A helical tyrosine, touched by several residues of one antibody loop, marked the modelled binding site on the PAZ domain of rice (Oryza sativa subsp. japonica) Protein argonaute 3.

Target: SVLDLVKTMKFMEYPLLEDQLKKLNNALKGLCVTVSHRKTEEKYTVKGLTDKPADQITFKDSKSGQTTKLIEYYKETYKKEIEHPMLPCLDLSKSKSKQNYVPIEFCNIPE

Starting antibody Fv: VH: QVQLVQSGAEVKKPGSSVKVSCKASGYTFKSYGYSWVRQAPGQGLEYLGYIDVDQDKTNYNDKFKGRVTITADKSTSTAYMELSSLRSEDTAVYYCARDLSKTPSRSMEVWGQGTMVTVSS VL: DVVMTQSPLSLPVTLGQPASISCRSSQSLLNNFGDYDLYWFQQRPGQSPRRLIYKGFFRDSGVPDRFSGSGSGTDFTLKISRVEAEDVGVYYCMQDSEAPYTFGQGTKLEIK

Here is the predicted structure of the unmutated complex.
Amino acid sequence: SVLDLVKTMKFMEYPLLEDQLKKLNNALKGLCVTVSHRKTEEKYTVKGLTDKPADQITFKDSKSGQTTKLIEYYKETYKKEIEHPMLPCLDLSKSKSKQNYVPIEFCNIPE
Amino acid sequence: QVQLVQSGAEVKKPGSSVKVSCKASGYTFKSYGYSWVRQAPGQGLEYLGYIDVDQDKTNYNDKFKGRVTITADKSTSTAYMELSSLRSEDTAVYYCARDLSKTPSRSMEVWGQGTMVTVSS
Amino acid sequence: DVVMTQSPLSLPVTLGQPASISCRSSQSLLNNFGDYDLYWFQQRPGQSPRRLIYKGFFRDSGVPDRFSGSGSGTDFTLKISRVEAEDVGVYYCMQDSEAPYTFGQGTKLEIK
Repeated sequence: SVLDLVKTMKFMEYPLLEDQLKKLNNALKGLCVTVSHRKTEEKYTVKGLTDKPADQITFKDSKSGQTTKLIEYYKETYKKEIEHPMLPCLDLSKSKSKQNYVPIEFCNIPE
Repeated sequence: QVQLVQSGAEVKKPGSSVKVSCKASGYTFKSYGYSWVRQAPGQGLEYLGYIDVDQDKTNYNDKFKGRVTITADKSTSTAYMELSSLRSEDTAVYYCARDLSKTPSRSMEVWGQGTMVTVSS
Repeated sequence: DVVMTQSPLSLPVTLGQPASISCRSSQSLLNNFGDYDLYWFQQRPGQSPRRLIYKGFFRDSGVPDRFSGSGSGTDFTLKISRVEAEDVGVYYCMQDSEAPYTFGQGTKLEIK
């Protein structure tokens, strides 16, 4: 998994320092990944890391008009608690109009 | 156990109004949204609108512009849909359904049993 | 409004055989979280609709595992791996990406 790669690089101290984030971003950018929390074999290209850790990422919800936290969406939609909320997410967006940020713990490098 | 129980069948004359109730039980009413959907005999499903009880916001399908009013009473855990200026083509089964109020992850998860509204002269 | 188009509208199936129902939206249903705002409902004769699949792929609790959802973008499929007698009814796809929420026309599944 991508999380195992991050552990091998010894970037599991929270919160990550700016230099550690830059090194991790450079190591992960461009990787081809799949996601484990959805039933899809769709492959994504890592655009980079998010600036904020998973527990600080929010979106404006088009239905409610309210700001929705990423961790709340994962709990409600996928029934998953984020185990590493202080790590940044991978940016798996395919277009500028639709963000697709996924916590590292749900990302896998395909075989 | 999570339930939505709707009011009983109604027979109405054209030009009148109907107000259908949807009583929630088995969970915290104000933490959710409620959508209203109808189904004319032999036809498909048609969205009327919703209320987000937590945020006190409503949304209506413009097709029913001005005729649909959706409200909620937190003290009785009941959502309401009122349709005015009834026409014969409004004859349908009216359903309420529970939505998530804070995120869009689970629209129309739980449905009421339906309320038949017959509009005839 | 987002238009939802189902095919086929009538689906006679032999017991124990697979069934597949297609749903196409007039615009992408991809949301800001990487999921699709697409749902599948089953309506058995004389009953209220029951949600089977939410966010394109996720089976609701109590829904048999012979039901599955797939697709992406604008093209979505509901599959039943082995049709049973209790599966008779009308199946609807629905989107909640934009208000007003809109349904497909329905697919009537029958045992032939």

All structures were predicted, and binding outcomes were computed from their interfaces rather than measured. Numbering is sequential along each chain. Binder residues are labelled VH or VL, and unlabelled residues belong to the target. The starting Fv was the first baseline, and mutations were carried forward only where stated.

## Mutant 1

VH Y50Q replaced a tyrosine that grazed Lys63. VL D35M removed an aspartate that formed a salt bridge with Arg38 and hydrogen bonds with Tyr73 and Tyr78. Together they greatly weakened predicted binding. No reliable pose emerged, plausibly because methionine could supply neither the charge nor those hydrogen bonds.

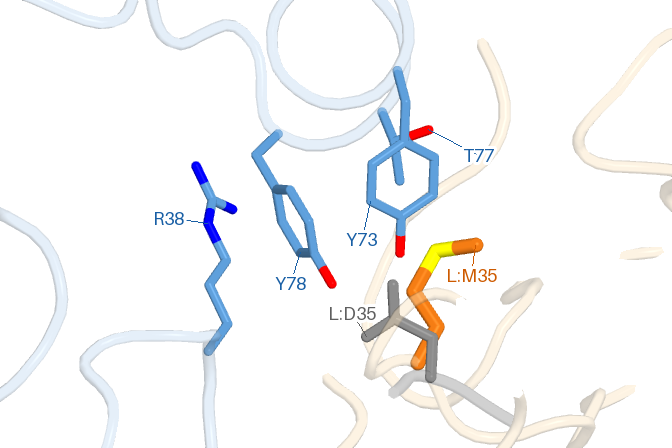
VL D35M beside Arg38, Tyr73 and Tyr78, with the old side chain gray, the new one orange and target residues blue. The close-ups each come from a single predicted structure, whose polar contacts are dashed; the text goes by what most predictions agree on, which may be fewer bonds.

## Mutant 2

This mutant combined VH D52Q, Q55N, K57F and T103S. VH Asp52 had brushed Ser64, VH Gln55 had rested on Gln66, VH Lys57 had hydrogen-bonded to the Ser64 backbone, and VH Thr103 had made only glancing contacts. Predicted binding afterwards was slightly stronger, and the mutant became the baseline. VH Phe57 lay across Lys63, Ser64 and Gly65, while VH Gln52 took over the packing against Gln66. Broader coverage of this target loop may have helped.

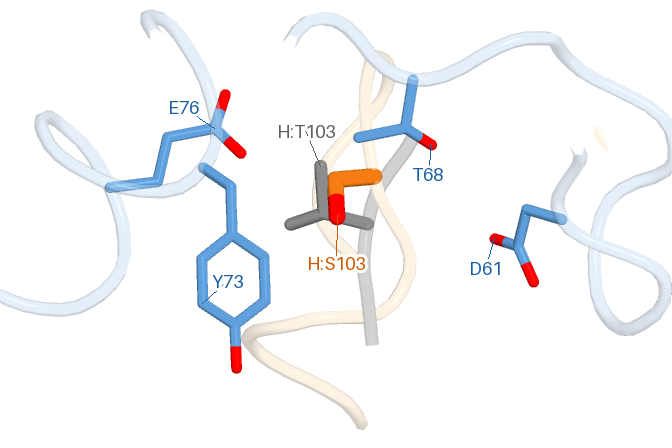
VH T103S near Asp61, Thr68, Tyr73 and Glu76.

## Mutant 3

VH Q52S, S103Y and R106Q accompanied VL F33Q. The main contacts at stake were VH Gln52 with Gln66 and VL Phe33 with Phe59 and Tyr73. This form was predicted to perform on a par with the baseline. VL Gln33 kept both aromatic partners, and VH Tyr103 reached Phe59, Asp61 and Lys63, but VH Ser52 scarcely met Gln66. Gains and losses may have cancelled.

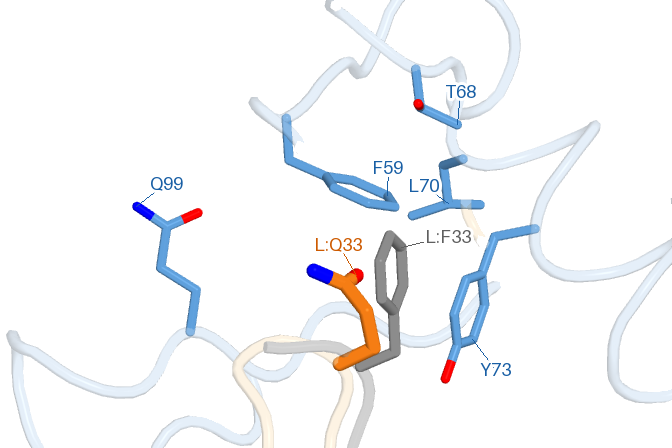
VL F33Q among Phe59, Thr68, Leu70 and Tyr73.

## Mutant 4

VL N32Q and F58L altered an asparagine skimming Phe59 and a phenylalanine resting on Tyr78. Computed affinity was neither appreciably raised nor lowered. VL Gln32 packed against Phe59 and VL Leu58 against Thr77 and Tyr78, suggesting that an aliphatic side chain could stand in for the ring in this setting.

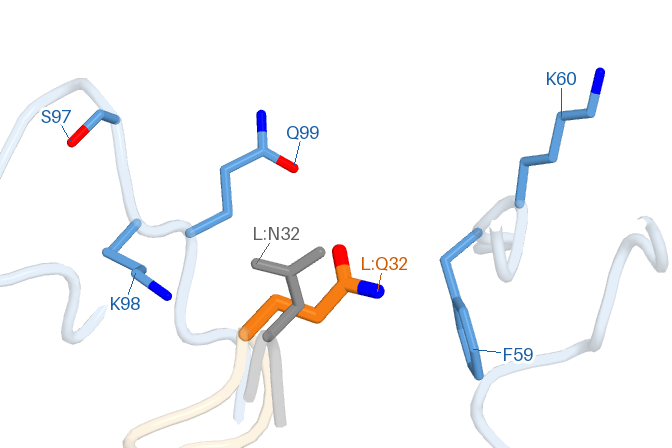
VL N32Q near Phe59, Lys60 and Gln99.

## Mutant 5

VH S105T and R106I changed a serine hydrogen-bonded to Thr77 and an arginine with no stable partner. Predicted binding rose, and both mutations entered the baseline. VH Thr105 hydrogen-bonded to Asp61 and touched Lys63, while VH Ile106 packed against Glu76 and Thr77. The two β-branched residues may have seated CDR-H3 more snugly, although their contributions were not separated.

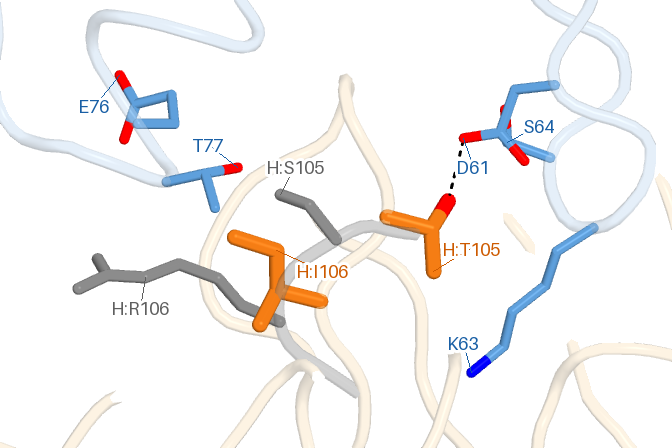
VH S105T and R106I near Asp61, Lys63, Glu76 and Thr77, with the old binder superposed on the new pose.

## Mutant 6

VH S31D and P104G were combined with VL S97V. The proline had packed against Thr68, Tyr73 and Glu76, whereas neither serine had a lasting contact. The modelled complex seemed more tightly bound and became the baseline. The new residues touched the target lightly or not at all, but VH Tyr50, VH Gln52 and VH Thr105 gained packing against Ser64, Gln66 and Tyr73, respectively. The benefit was perhaps indirect, with glycine letting CDR-H3 resettle.

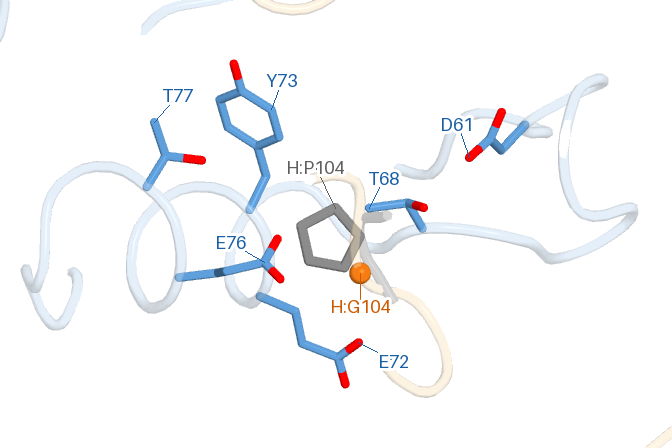
VH P104G beside Thr68, Tyr73 and Glu76.

## Mutant 7

VL F33L and D35Y replaced the ring lying against Phe59, Thr68, Leu70 and Tyr73 and the aspartate linking Arg38, Tyr73 and Tyr78. The pair sharply weakened predicted binding. The Fv could not be placed with confidence, possibly because a bulky, neutral tyrosine could not fill the carboxylate's role.

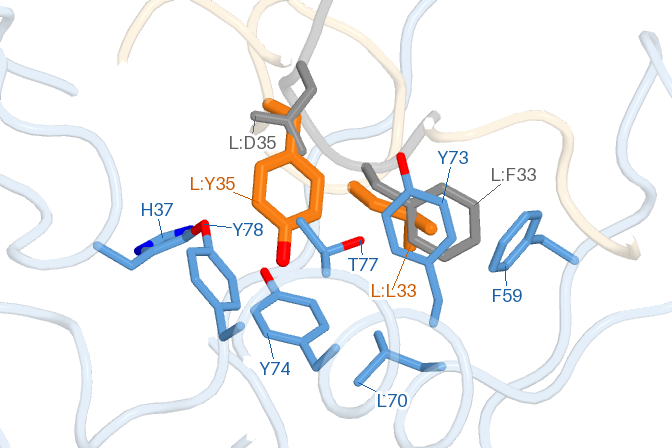
VL F33L and D35Y near Phe59, Leu70, Tyr73 and Tyr78.

## Mutant 8

VH L100S and I106N were joined by VL F58L. VH Leu100 had only grazed the target, while VH Ile106 had covered Glu76 and VL Phe58 had covered Thr77 and Tyr78. Computed binding after these mutations was weaker. VH Ser100 and VH Asn106 hydrogen-bonded to Glu76 and Thr77, respectively, and VL Leu58 retained only Tyr78. The polar contacts apparently did not repay the nonpolar packing lost along the helix.

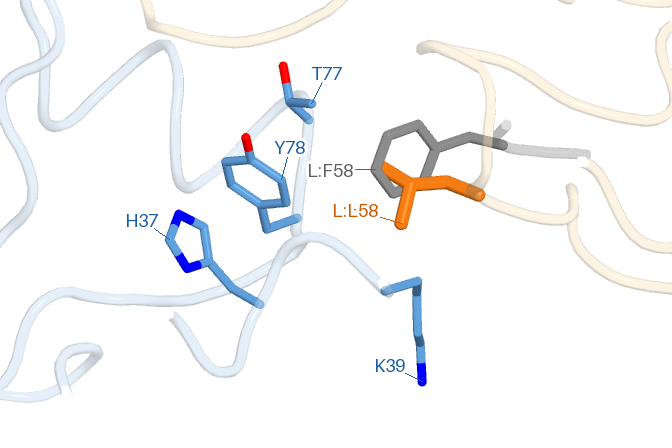
VL F58L beside Thr77 and Tyr78.

## Mutant 9

VH L100S and S101T were made with VL D35Y. VH Leu100 had been loosely engaged, the VH Ser101 backbone had bonded to Gln66, and VL Asp35 had held Arg38, Tyr73 and Tyr78. This form was predicted to perform far worse than the baseline. It yielded no dependable pose. Since mutant 8 had kept one despite VH L100S, loss of the aspartate was the likelier cause.

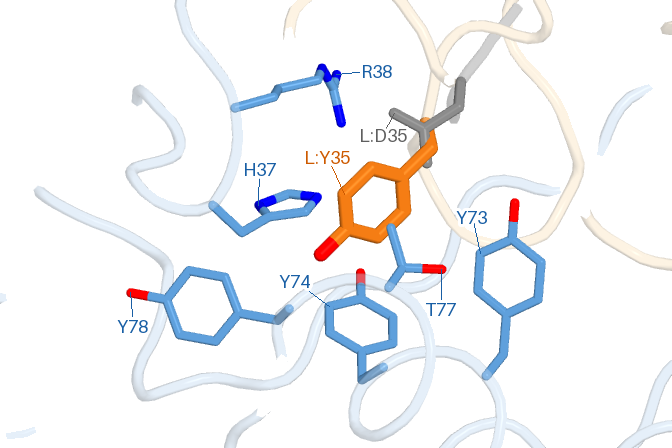
VL D35Y among Arg38, Tyr73 and Tyr78.

## Mutant 10

VH Y50Q, N55Q and F57Q replaced a tyrosine on Ser64, an asparagine at the edge of Ser64 and Gly65, and a phenylalanine spanning Lys63 to Gly65. Relative to the baseline, predicted affinity was lowered. VH Gln55 reached Gln66, but the other two glutamines made only faint contact, suggesting that flat rings covered this loop better than flexible amides.

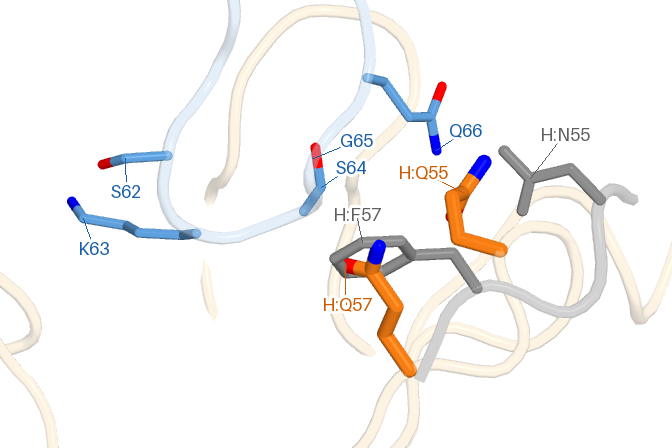
VH F57Q and N55Q along Lys63, Ser64, Gly65 and Gln66.

## Mutant 11

VH D54S and D56G removed two aspartates that had no persistent contact with the target. Predicted binding dropped. VH Ser54 brushed Gln66, and VH Gly56 remained unengaged, so their own contacts did not explain the result. Packing lost by VH Tyr50 and VH Gln52 hinted at a change in the shape of CDR-H2.

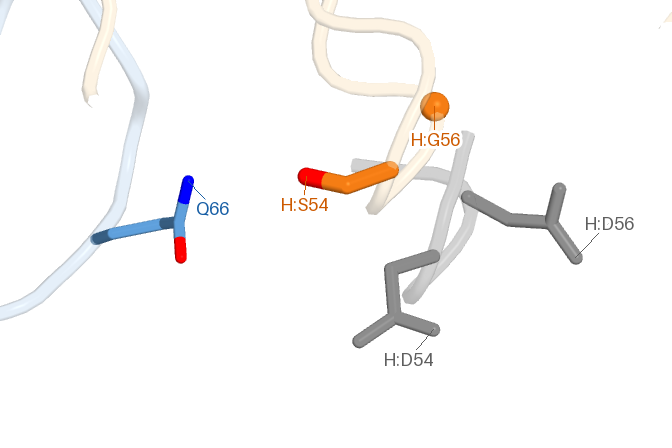
VH D54S and D56G with Gln66.

## Mutant 12

VH S103T accompanied VL N32Q, F33Y and F58L. The VH Ser103 backbone had bonded to Gln66 and Thr68, and VL Asn32 to the Gln99 backbone. VL Phe33 had nestled among Phe59, Thr68, Leu70 and Tyr73, and VL Phe58 against Thr77 and Tyr78. The modelled complex was probably more loosely bound. VL Tyr33 hydrogen-bonded to Asp61 but left Thr68 and Leu70, while VL Gln32 switched to the Lys60 backbone. The added hydroxyl may have drawn the ring from its nonpolar seat.

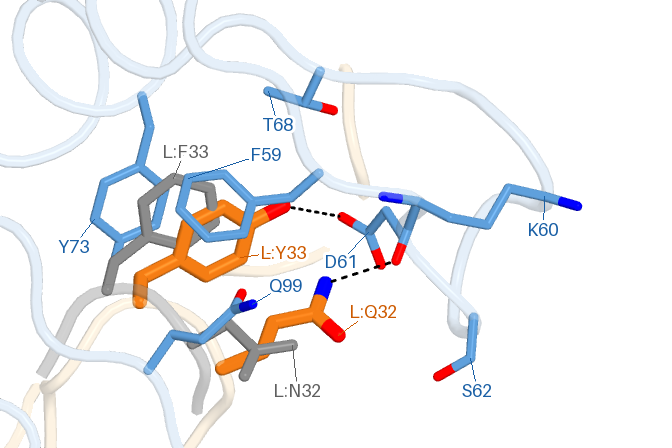
VL F33Y and N32Q near Phe59, Lys60, Asp61 and Tyr73.

## Mutant 13

VH S101K and G104H, with VL G34W, enlarged a serine whose backbone bonded to Gln66 and two glycines that hardly met the target. The set weakened predicted binding. VH Lys101 packed against Glu76, VH His104 against Tyr73, and VL Trp34 against Arg38, Ser97, Lys98 and Asn100. However, CDR-H2 lost packing against Ser64 and Gln66, so the added bulk may have shifted the Fv.

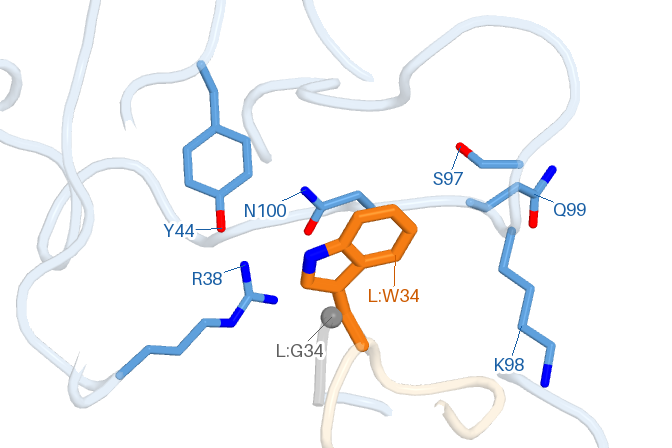
VL G34W among Arg38, Ser97, Lys98 and Asn100.

## Mutant 14

VH I106Y was combined with VL F33I, D35F and F58T. The old residues had engaged the helix from Leu70 to Tyr78, as well as Phe59 and Arg38. Predicted binding afterwards was far weaker. No trustworthy pose was found, as in every other mutant lacking VL Asp35, although the accompanying mutations could also have contributed.

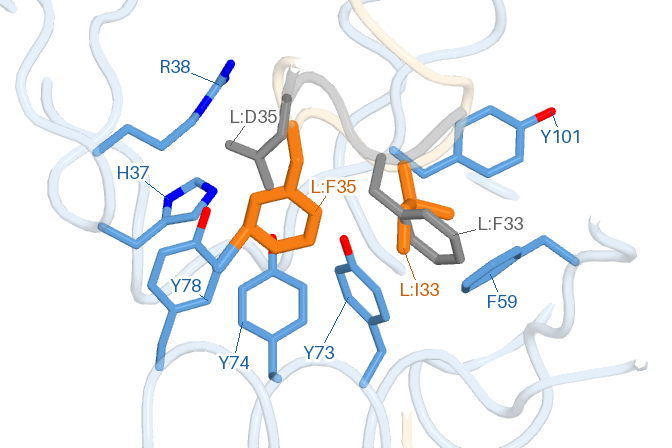
VL F33I and D35F near Arg38, Phe59, Tyr73 and Tyr78.

## Mutant 15

VL N32Q, F58I and A99V changed residues that had met Phe59 and Gln99, rested on Thr77 and Tyr78, and grazed Lys63, respectively. This form was computed to perform worse than the baseline. VL Ile58 and VL Val99 kept the same partners, but VL Gln32 turned to the Lys60 backbone. That shift may have been costly, since in the neutral mutant 4 the same glutamine had packed against Phe59.

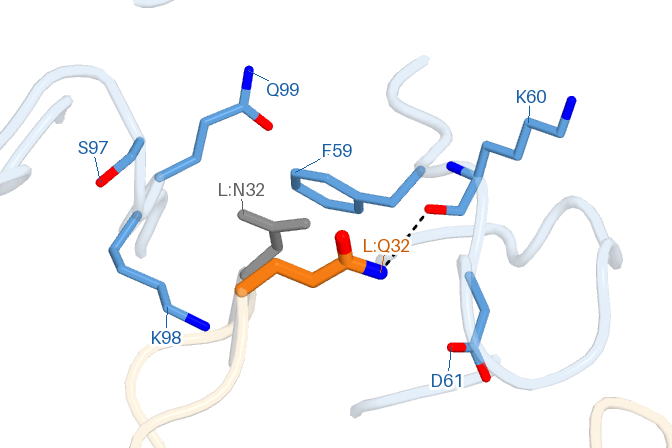
VL N32Q beside Phe59, Lys60, Asp61 and Gln99.

## Mutant 16

VH Q52T came with VL N32E, G34E and D96K. VH Gln52 had bonded to Gln66, VL Asn32 had met Phe59 and Gln99, VL Gly34 had skimmed Arg38, and VL Asp96 had formed a salt bridge with Lys63. Predicted affinity was greatly lowered. VL Lys96 lost that bridge, VL Glu32 approached Asp61, and VL Glu34 paired with Arg38 but lay near Glu42. Mismatched charges probably outweighed the new pairing.

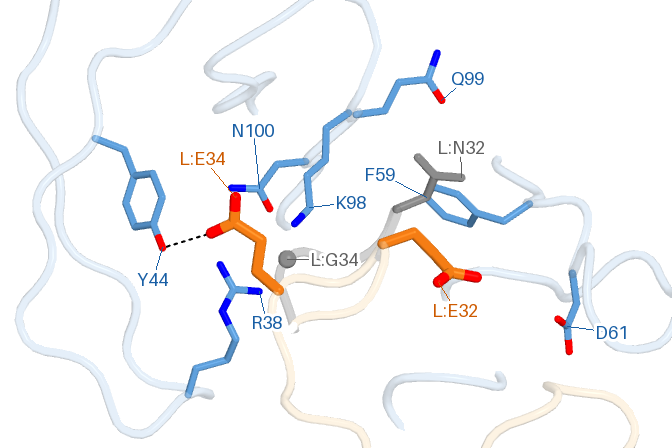
VL G34E and N32E near Arg38, Tyr44, Asp61 and Asn100.

## Mutant 17

VL D96G and E98Q removed the aspartate paired with Lys63 and a glutamate without a regular partner. Predicted binding dropped steeply. VL Gly96 preserved the backbone hydrogen bond to Lys63 but lost the packing and salt bridge. Together with mutant 16, this pointed to a need for the acidic side chain at VL position 96.

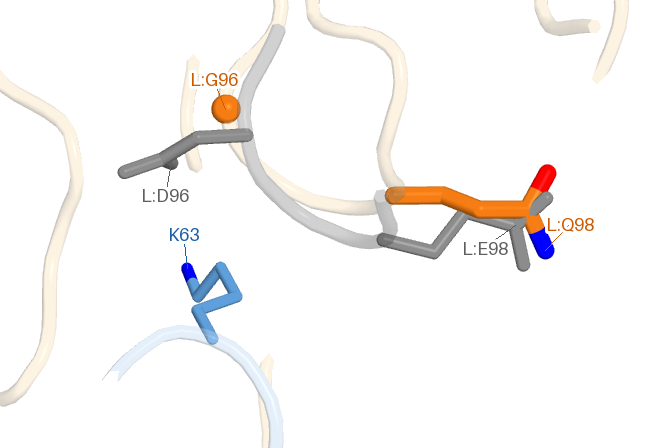
VL D96G and E98Q with Lys63.

## Final design and preferences of the target

Mutant 6 was the best design, carrying VH S31D, D52Q, Q55N, K57F, T103S, P104G, S105T and R106I, together with VL S97V. Its predicted binding was far better than that of the starting Fv, and its interface was modelled with moderate confidence.

Final Fv: VH: QVQLVQSGAEVKKPGSSVKVSCKASGYTFKDYGYSWVRQAPGQGLEYLGYIQVDNDFTNYNDKFKGRVTITADKSTSTAYMELSSLRSEDTAVYYCARDLSKSGTISMEVWGQGTMVTVSS VL: DVVMTQSPLSLPVTLGQPASISCRSSQSLLNNFGDYDLYWFQQRPGQSPRRLIYKGFFRDSGVPDRFSGSGSGTDFTLKISRVEAEDVGVYYCMQDVEAPYTFGQGTKLEIK

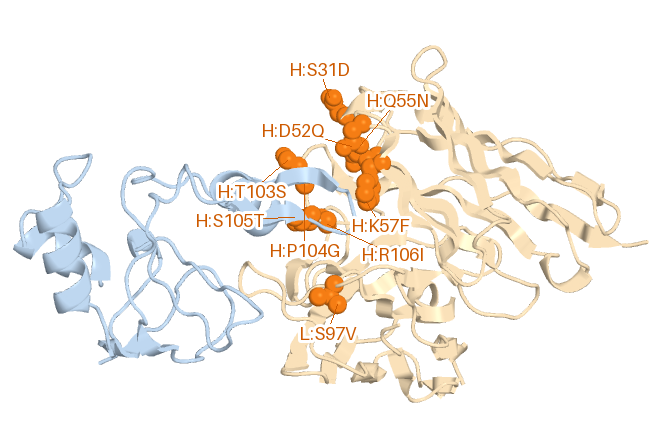
The final complex, with the target pale blue, the binder pale orange and side chains that differ from the start as orange spheres.

The predictions favored two acidic anchors: VL Asp35 against Arg38, Tyr73 and Tyr78, and VL Asp96, supported by VL Asp37, against Lys63. Every mutant lacking either anchor fared far worse, although neither was changed alone. Nearby, the best design packed VL Phe33 against Phe59 and Tyr73 and VL Phe58 against Thr77 and Tyr78, though an earlier baseline had tolerated glutamine and leucine there, respectively.

In VH, the models favored aromatic rings at positions 50 and 57 over the Ser64 loop, glutamine at 52 beside Gln66, and glycine, threonine and isoleucine at 104 to 106 along the helix. They disfavored combinations that put acids at VL positions 32 and 34, crowded VH Gly104 and VL Gly34 with large side chains, traded nonpolar packing for amides, or removed VH Asp54 and VH Asp56.